Designing a minibinder against a Halobacteriales sucrose-phosphatase C-terminal domain-containing protein

The target, possibly one domain of that protein, had this sequence: MPLRLALDGWDMVTPSACRAEINALHEFFVAWFDGSVPRRKLSRLERALAPEFEMVTTEGERVDHAALVDGLAESYGRTEGESFDIEVRDVEALGLFEDHAVVRYEEWQRRGEEDTGRVSMALFRGDADAPEGVVWVTLQETALEG

The starting design was a helical minibinder of 73 residues: MSLALRILEALRSEALRIIALGDFEYADVWLQGFKRIRKAALSGASDEELLRMYSDFLAEAERAKREIERRRQ

Modelled complex:
């Protein structure tokens, strides 16, 4: 039996890939809002999302794949000339299921002197074509008090 | 069964055992080792090279385990 055939279905998602994707996507958001990456790089988000992606915002709003991409497109450059940063904290895998992972993390945004935080639960699926080898399937955000 | 398959089955089995114990931080070490060696095998690495990678990985995994345990004290 050829090795490739014998290993079919042995692709496993890793906490490290999920952490790398969380960090890379938030770094991309900072650059996007600052206007320091080309607009064509909206594809970075598109390639990271499962077709069935859906999230729930801190306001309880359900946002799907298309709505998230459109929203990001409309936000290009919105913090240009401002002090804005995002820090990812406390990334922790809570479950691993062959090609899926449940991961919890915190996102802290600094805008000027104000920090705002959220805790997030994300479901990832392995995808070799994705920027970090995983796609976002589901995301739930909950606001944190400073 | 090829040597590559034997090594990869051992790595996968240990990763799954660690996952079943709920230690996802340590499981990540084994999953990354699995992916590295799988990539080498699919790229045509020799049996000698795969054995060296596996041996080096086991030493790496032991060091990682001790580091994880140290941080949890």
């Amino acid at each position: 039996m050829p090795l490739r055939l014998a290993l079919d279905g042995w692709d496993m998602v890793t906490p490290s890939a999920c952490r790398a994707e969380i960090n890379a996507l938030h770094e991309f958001f900072v650059a996007w809002f600052d206007g320091s990456v080309p607009r064509r790089k909206l594809s970075r988000l598109e390639r990271a999302l499962a077709p069935e992606f859906e999230m729930v915002t801190t306001e309880g709003e359900r946002v799907d794949h298309a709505a998230l991409v459109d929203g990001l497109a409309e936000s290009y450059g919105r913090t240009e000339g401002e002090s804005f940063d995002i820090e990812v904290r406390d990334v922790e895998a809570l479950g691993l299921f062959e090609d899926h992972a449940v991961v919890r993390y915190e996102e802290w945004q600094r805008r000027g002197e104000e920090d705002t935080g959220r805790v997030s639960m994300a479901l990832f699926r392995g995808d070799a074509d994705a920027p970090e080898g995983v796609v976002w399937v589901t995301l739930q955000e909950t606001a944190l008090e400073g | 069964m090829s040597l590559a398959l034997r090594i990869l089955e051992a790595l996968r089995s240990e990763a799954l055992r660690i996952i079943a114990l709920g230690d996802f931080e340590y499981a990540d070490v084994w999953l990354q080792g699995f992916k590295r060696i799988r990539k080498a095998a699919l790229s045509g690495a020799s049996d000698e090279e795969l054995l060296r990678m596996y041996s080096d990985f086991l030493a790496e995994a032991e060091r990682a385990k001790r580091e994880i345990e140290r941080r949890r004290q």

The site ran from the target's helical Leu3, Arg4, Ala6 and Leu7, through a loop spanning Trp10 to Thr14, to Pro15, Ser16 and Arg19 in another helix, and took in a strand from Ala93 to Leu96. The binder met it with its first two helices. Every structure and outcome here was computed, and none was measured. Each candidate was built on, and compared with, the best design so far, called the baseline.

The first candidate had tyrosine in place of both Glu9 and Arg38, and it ranked better. Glu9 had rested on the target's Trp10, whereas Tyr9 lay against Leu7 and hydrogen bonded to the backbone of Ala6. Arg38 had formed a salt bridge with target Asp11, whereas Tyr38 covered Leu3 and Leu7. The binder's Lys35 took over that bridge, and its Leu16 and Leu31 reached Trp10, although its Ala4 and Leu42 lost some packing. Aromatic rings probably suited the target's leucines better than charged groups had. Both edits entered the baseline.

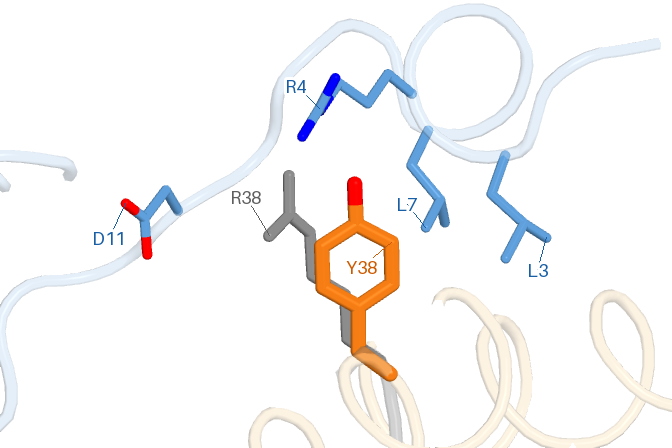
Tyrosine in place of Arg38 near target Leu3, Leu7 and Asp11, with the old side chain gray, the new one orange and the target's residues blue. In every panel, a dashed line is a polar contact in that particular model; only those that persist from model to model count as bonds in the text.

Next came methionine in place of Leu5 and leucine in place of Asp28. This candidate ranked far worse, with no reliable placement on the target. Leu5 had touched target Leu3 and Ala6, while Asp28 had hydrogen bonded to Ser16 and its backbone. A leucine side chain cannot make those bonds, which may explain the result.

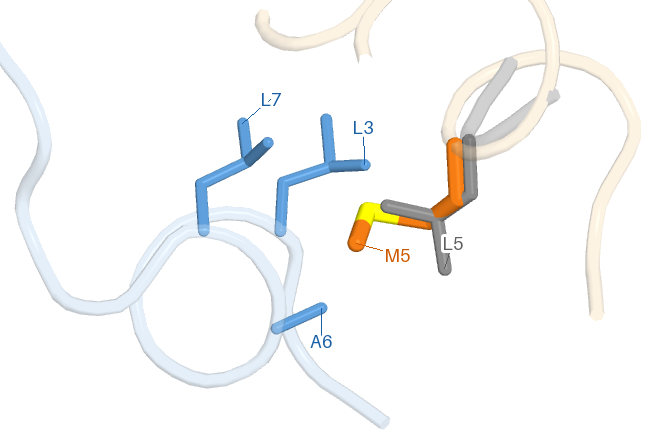
Methionine in place of Leu5, overlaid on the earlier pose, with target Leu3, Ala6 and Leu7.

With glutamate in place of Met1 and arginine in place of Gln32, the design came out ahead in the prediction. Position 1 made no lasting contact before or after, and Arg32 hydrogen bonded to target Ser16 just as glutamine had. The contacts did not explain the gain. Both edits were kept.

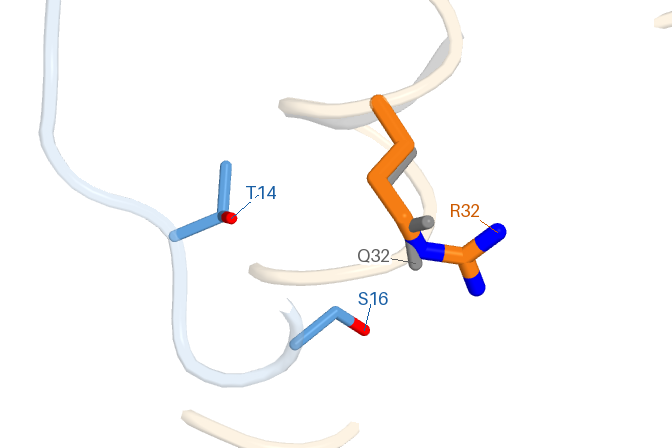
Arginine in place of Gln32, beside target Thr14 and Ser16.

Glutamate in place of Tyr9, with valine in place of Leu31, came out far behind in the prediction, leaving the binding arrangement uncertain. Tyr9 had held the target's Ala6 and Leu7, and Leu31 had nestled against Trp10, Met12 and Thr14. The starting design had managed with Glu9, so suspicion fell on valine, which is shorter than leucine and less comfortable in a helix.

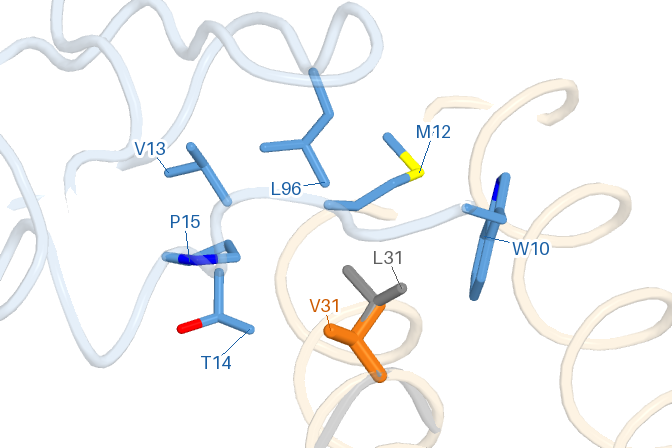
Valine in place of Leu31, overlaid on the earlier pose, with target Trp10, Met12 and Thr14.

Another candidate combined methionine in place of Leu5, phenylalanine in place of Leu8, leucine in place of Arg12 and tyrosine in place of Ile19. It ranked far worse, and no dependable complex emerged. The original leucines had covered target Leu3, Ala6 and Leu7, and Ile19 had met Met12 and Leu96. Arg12 had lain on Trp10 and bonded to the Leu7 backbone. Either crowding by the new rings or loss of that bond could have mattered.

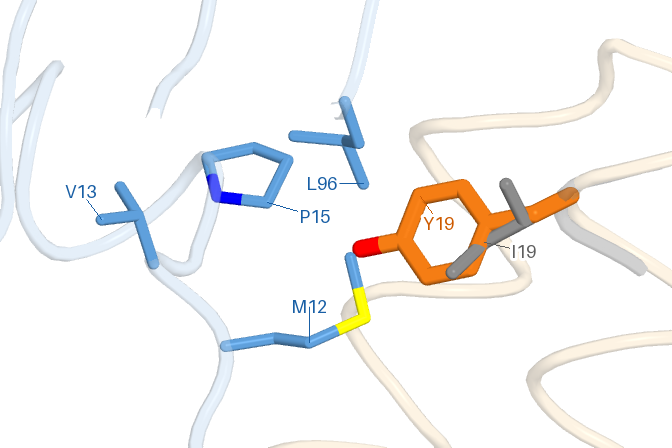
Tyrosine in place of Ile19, overlaid on the earlier pose, with target Met12 and Leu96.

Asparagine in place of Tyr38 and leucine in place of Ala41 were predicted to weaken binding greatly. Tyr38 had covered target Leu3 and Leu7, but the small, polar asparagine made no stable contact. Leu41 pressed on Leu3, which alanine had only grazed, and made a backbone hydrogen bond to target Arg4. Meanwhile, the binder's Leu5 and Tyr9 lost their hold on Ala6, and its Leu42 left Leu3. The new contacts apparently could not repay those losses.

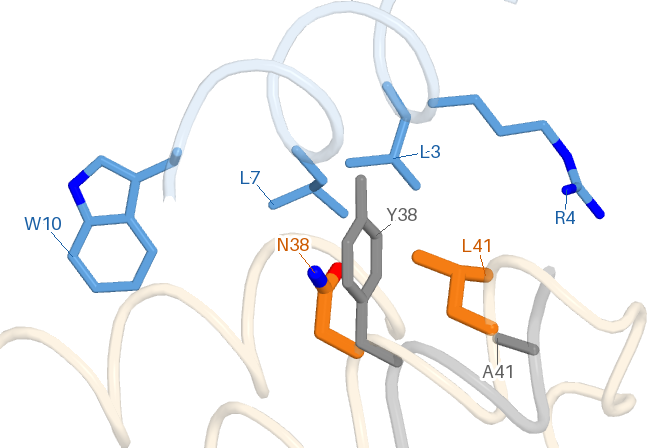
Asparagine in place of Tyr38 and leucine in place of Ala41, with target Leu3, Arg4 and Leu7.

The next candidate had leucine in place of Arg12, tyrosine in place of Phe24, arginine in place of Lys35 and glutamine in place of Leu42. It ranked far worse and lacked a trustworthy pose. Phe24 had lain along the target's strand, Leu42 had touched Leu3 and Arg4, and Lys35 had engaged Asp11, Thr14 and the Met12 backbone. Arg12's bond to the target backbone was again a possible casualty, but no single edit could be blamed.

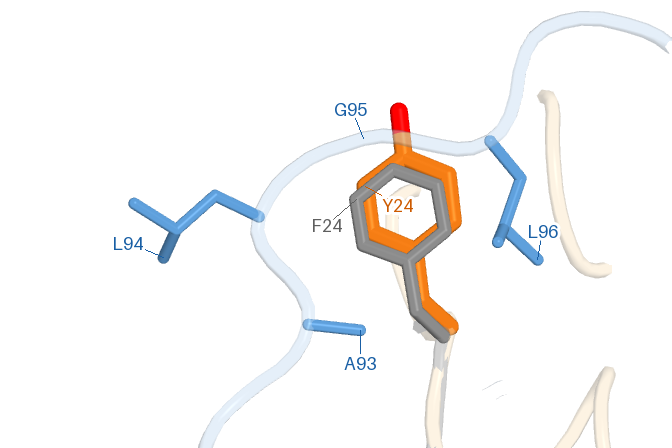
Tyrosine in place of Phe24, overlaid on the earlier pose, with target Ala93 to Leu96.

Valine in place of Arg12 and histidine in place of Arg32 also ranked far worse, with no clear docking position. These arginines had hydrogen bonded to the target's Leu7 backbone and Ser16, respectively. Valine offers neither a side-chain donor nor a long surface to lay on target Trp10, and histidine has less reach than arginine.

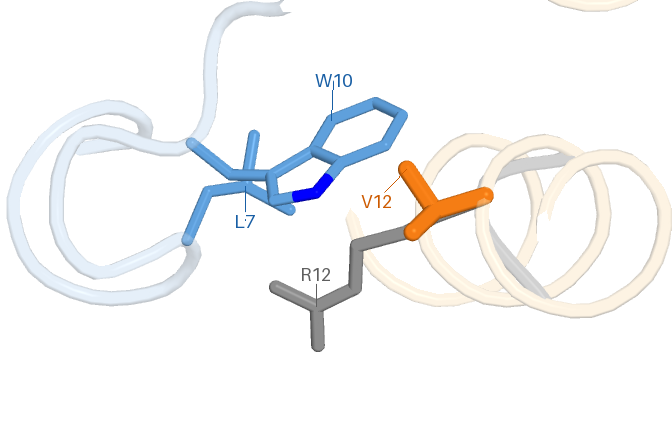
Valine in place of Arg12, overlaid on the earlier pose, with target Leu7 and Trp10.

Lysine in place of Arg32, with glutamate in place of Leu42, left the ranking about the same. Lys32 kept the hydrogen bond to target Ser16 and also leaned against it. Glu42 only brushed Leu3, where leucine had rested on the target's Leu3 and Arg4, suggesting that this packing was dispensable. The baseline stood.

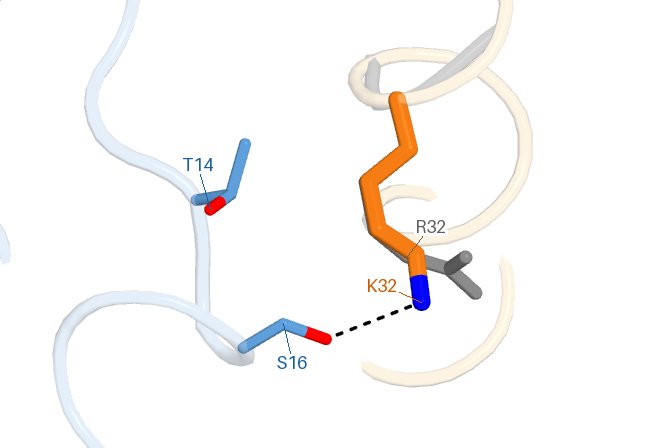
Lysine in place of Arg32, beside target Thr14 and Ser16.

Isoleucine in place of Tyr9 and glutamate in place of Leu31 put the design far behind in the prediction, without a convincing pose. Isoleucine could not reproduce tyrosine's hydrogen bond to target Ala6. Glutamate brought a charge to where leucine had met the target's Trp10, Met12 and Thr14, and burying it among largely nonpolar groups would probably be costly.

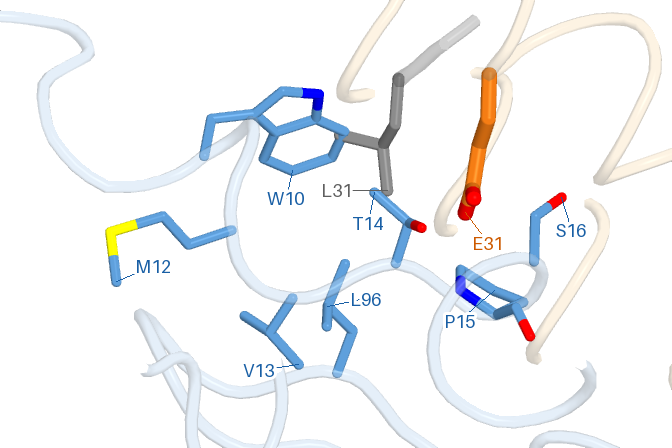
Glutamate in place of Leu31, overlaid on the earlier pose, with target Trp10, Met12 and Thr14.

Alanine in place of Leu5 and threonine in place of Tyr9 ranked worse. Leucine had covered target Leu3 and Ala6, but alanine scarcely reached Leu3. Threonine lost the bond to Ala6 and only skimmed Leu7, and the binder's Leu42 also slipped off Leu3. Both replacements seemed too small to cover the target's helix.

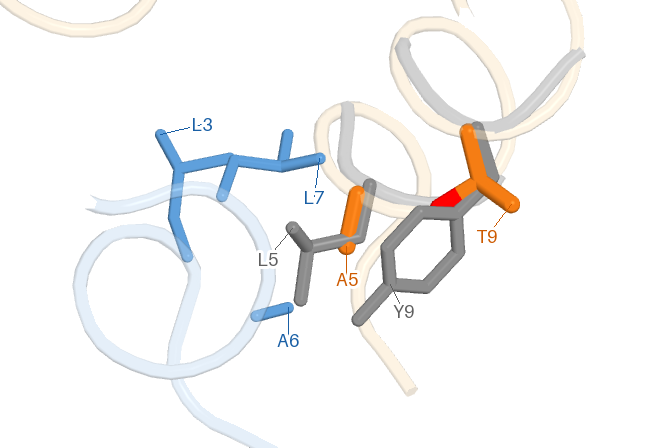
Alanine in place of Leu5 and threonine in place of Tyr9, with target Leu3, Ala6 and Leu7.

Then came valine in place of Leu8, tryptophan in place of Tyr9, phenylalanine in place of Leu31 and histidine in place of Arg32. The candidate ranked far worse, and its placement was unresolved. Leu8 and Tyr9 had shared target Leu7, Leu31 had fitted against the loop, and Arg32 had bonded to Ser16. So many changes of shape may have spoiled the fit.

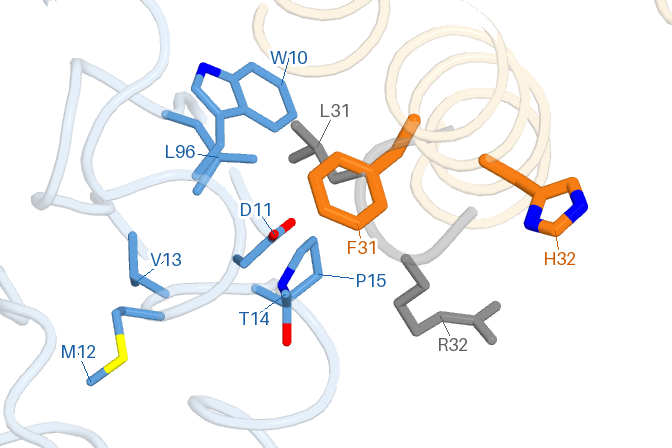
Phenylalanine in place of Leu31 and histidine in place of Arg32, with target Trp10, Met12 and Thr14.

Tryptophan in place of Leu8, tyrosine in place of Ala15, asparagine in place of Arg32 and isoleucine in place of Ala41 came out far behind in the prediction. No credible pose was found. Leu8 had touched target Leu7, Arg32 had bonded to Ser16, and Ala15 and Ala41 had just brushed Trp10 and Leu3, respectively. Those slight contacts may not have meant there was room for larger side chains.

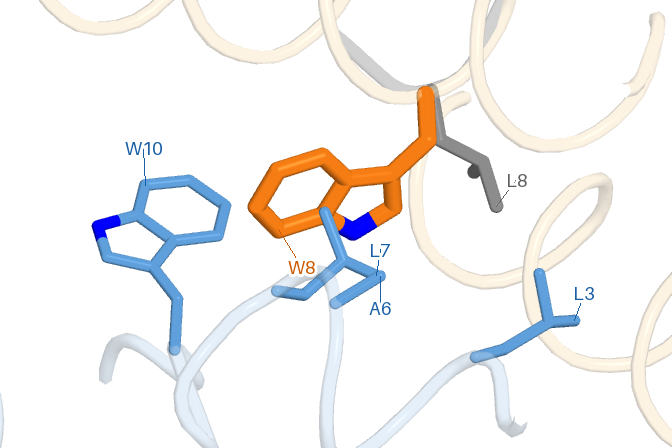
Tryptophan in place of Leu8, overlaid on the earlier pose, with target Leu3, Leu7 and Trp10.

With valine in place of Tyr9 and proline in place of Arg12, the design ranked far worse and had no well-defined pose. Both original side chains had hydrogen bonded to the target's backbone, at Ala6 and Leu7, which neither replacement could do. Proline was also likely to disrupt the binder's first helix.

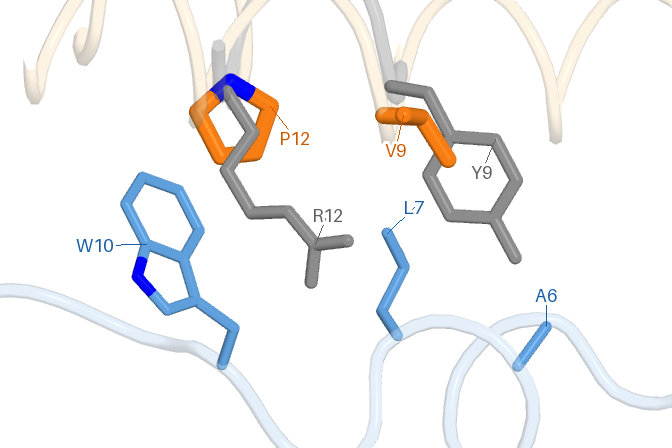
Proline in place of Arg12 and valine in place of Tyr9, overlaid on the earlier pose, with target Ala6, Leu7 and Trp10.

Leucine in place of Tyr9, tyrosine in place of Phe24, isoleucine in place of Arg32 and alanine in place of Leu42 were predicted to strengthen binding. Leu9 gave up the bond to target Ala6 but stayed on Leu7, which the binder's Leu5 now joined. Tyr24 lay along target Ala93 to Leu96 as phenylalanine had. Ile32 only grazed Thr14 and Ser16, and Ala42 hardly met Leu3. Closer nonpolar packing around Leu7 may have helped, though no edit was isolated. The hydrogen bonds from positions 9 and 32 were evidently not essential, so their loss was an incomplete explanation for earlier setbacks. All four edits entered the baseline.

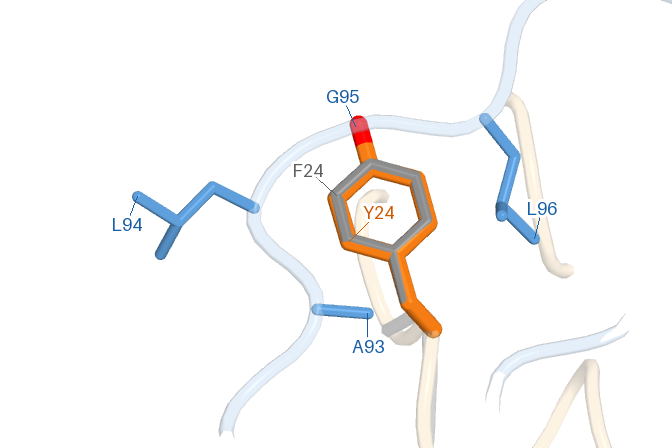
Tyrosine in place of Phe24, with target Ala93, Leu94, Gly95 and Leu96.

Phenylalanine in place of Leu8 and isoleucine in place of Leu16 ranked far worse, with no dependable binding arrangement. Leu8 had sat against target Leu3 and Leu7, and Leu16 against Trp10. Both replacements were still hydrophobic, so shape seemed the likelier problem.

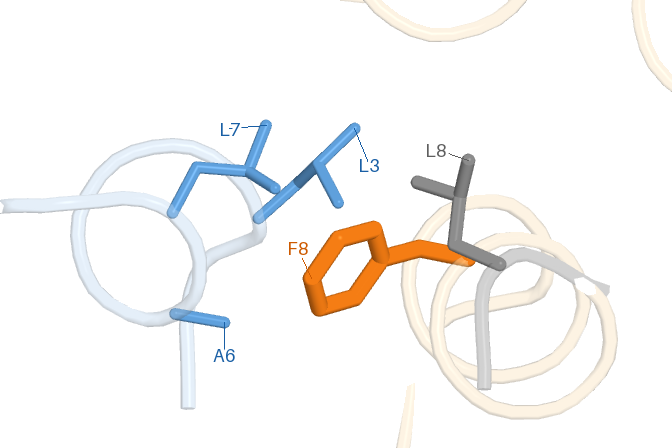
Phenylalanine in place of Leu8, with target Leu3, Ala6 and Leu7.

Asparagine in place of Asp28 and phenylalanine in place of Leu31 came out far behind in the prediction, and the pose became uncertain. Asp28 had rested on target Pro15 and bonded to Ser16, where its charge may have mattered, since backbone amides near the start of a helix favor a carboxylate. Alternatively, phenylalanine may have crowded the space leucine had filled beside the target's Trp10 and Met12.

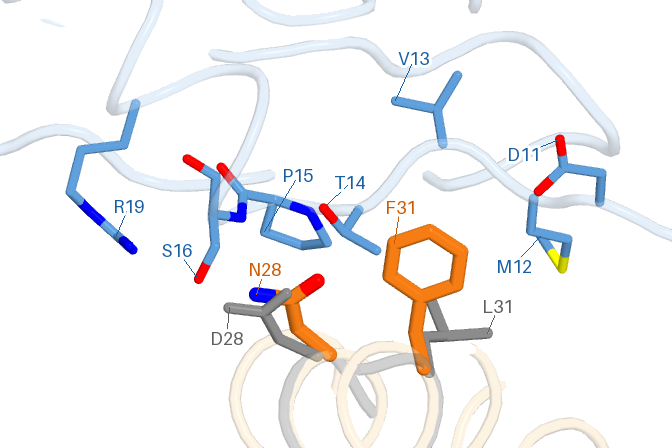
Phenylalanine in place of Leu31 and asparagine in place of Asp28, overlaid on the earlier pose, with target Met12, Pro15 and Ser16.

A further candidate had valine in place of Leu5, tyrosine in place of Arg12, leucine in place of Asp28 and phenylalanine in place of Leu31. It ranked far worse and could not be placed reliably. The original residues had gripped the target's first helix, its loop and Ser16, so the edits probably disturbed packing and hydrogen bonds across the site.

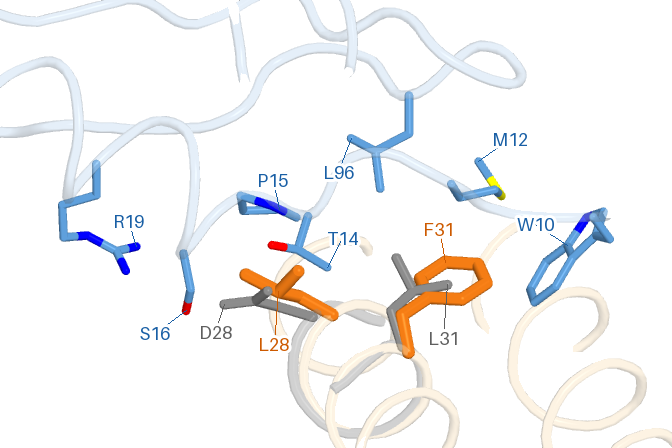
Phenylalanine in place of Leu31 and leucine in place of Asp28, overlaid on the earlier pose, with target Trp10, Met12 and Ser16.

The best design overall carried Glu1, Leu9, Tyr24, Ile32, Tyr38 and Ala42. It ranked far better than the start, and its interface was predicted with confidence.

Its sequence was: ESLALRILLALRSEALRIIALGDYEYADVWLIGFKRIYKAAASGASDEELLRMYSDFLAEAERAKREIERRRQ

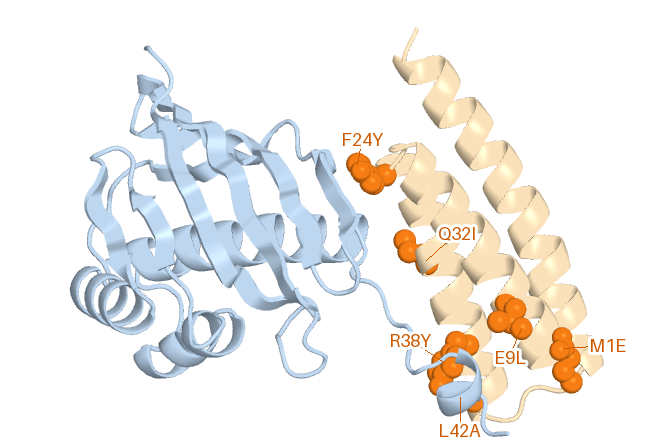
The final complex, with the target pale blue, the binder pale orange and side chains that differ from the start as orange spheres.

The predictions favored a broad nonpolar cover for the target's Leu3, Leu7 and Trp10, supplied by binder leucines at 5, 8, 9 and 16, with Phe34 and Tyr38. The binder's Leu31 and Ile19 covered Met12, and an aromatic ring at 24 lay along the target's strand. The favored polar anchors were the binder's Arg12 on the Leu7 backbone, Asp28 on Ser16, and Lys35 on Asp11 and the Met12 backbone. Binder positions 32 and 42 accepted varied chemistry.

The predictions argued against shrinking the side chains at 5, 9 and 38 to small ones, and against replacing Leu8, Arg12, Asp28 or Leu31, since every candidate that changed one of those four ranked far worse. Because edits always came in groups, these preferences remained inferences. In the models, this target favored well-fitted hydrophobic side chains, held by hydrogen bonds to its exposed backbone.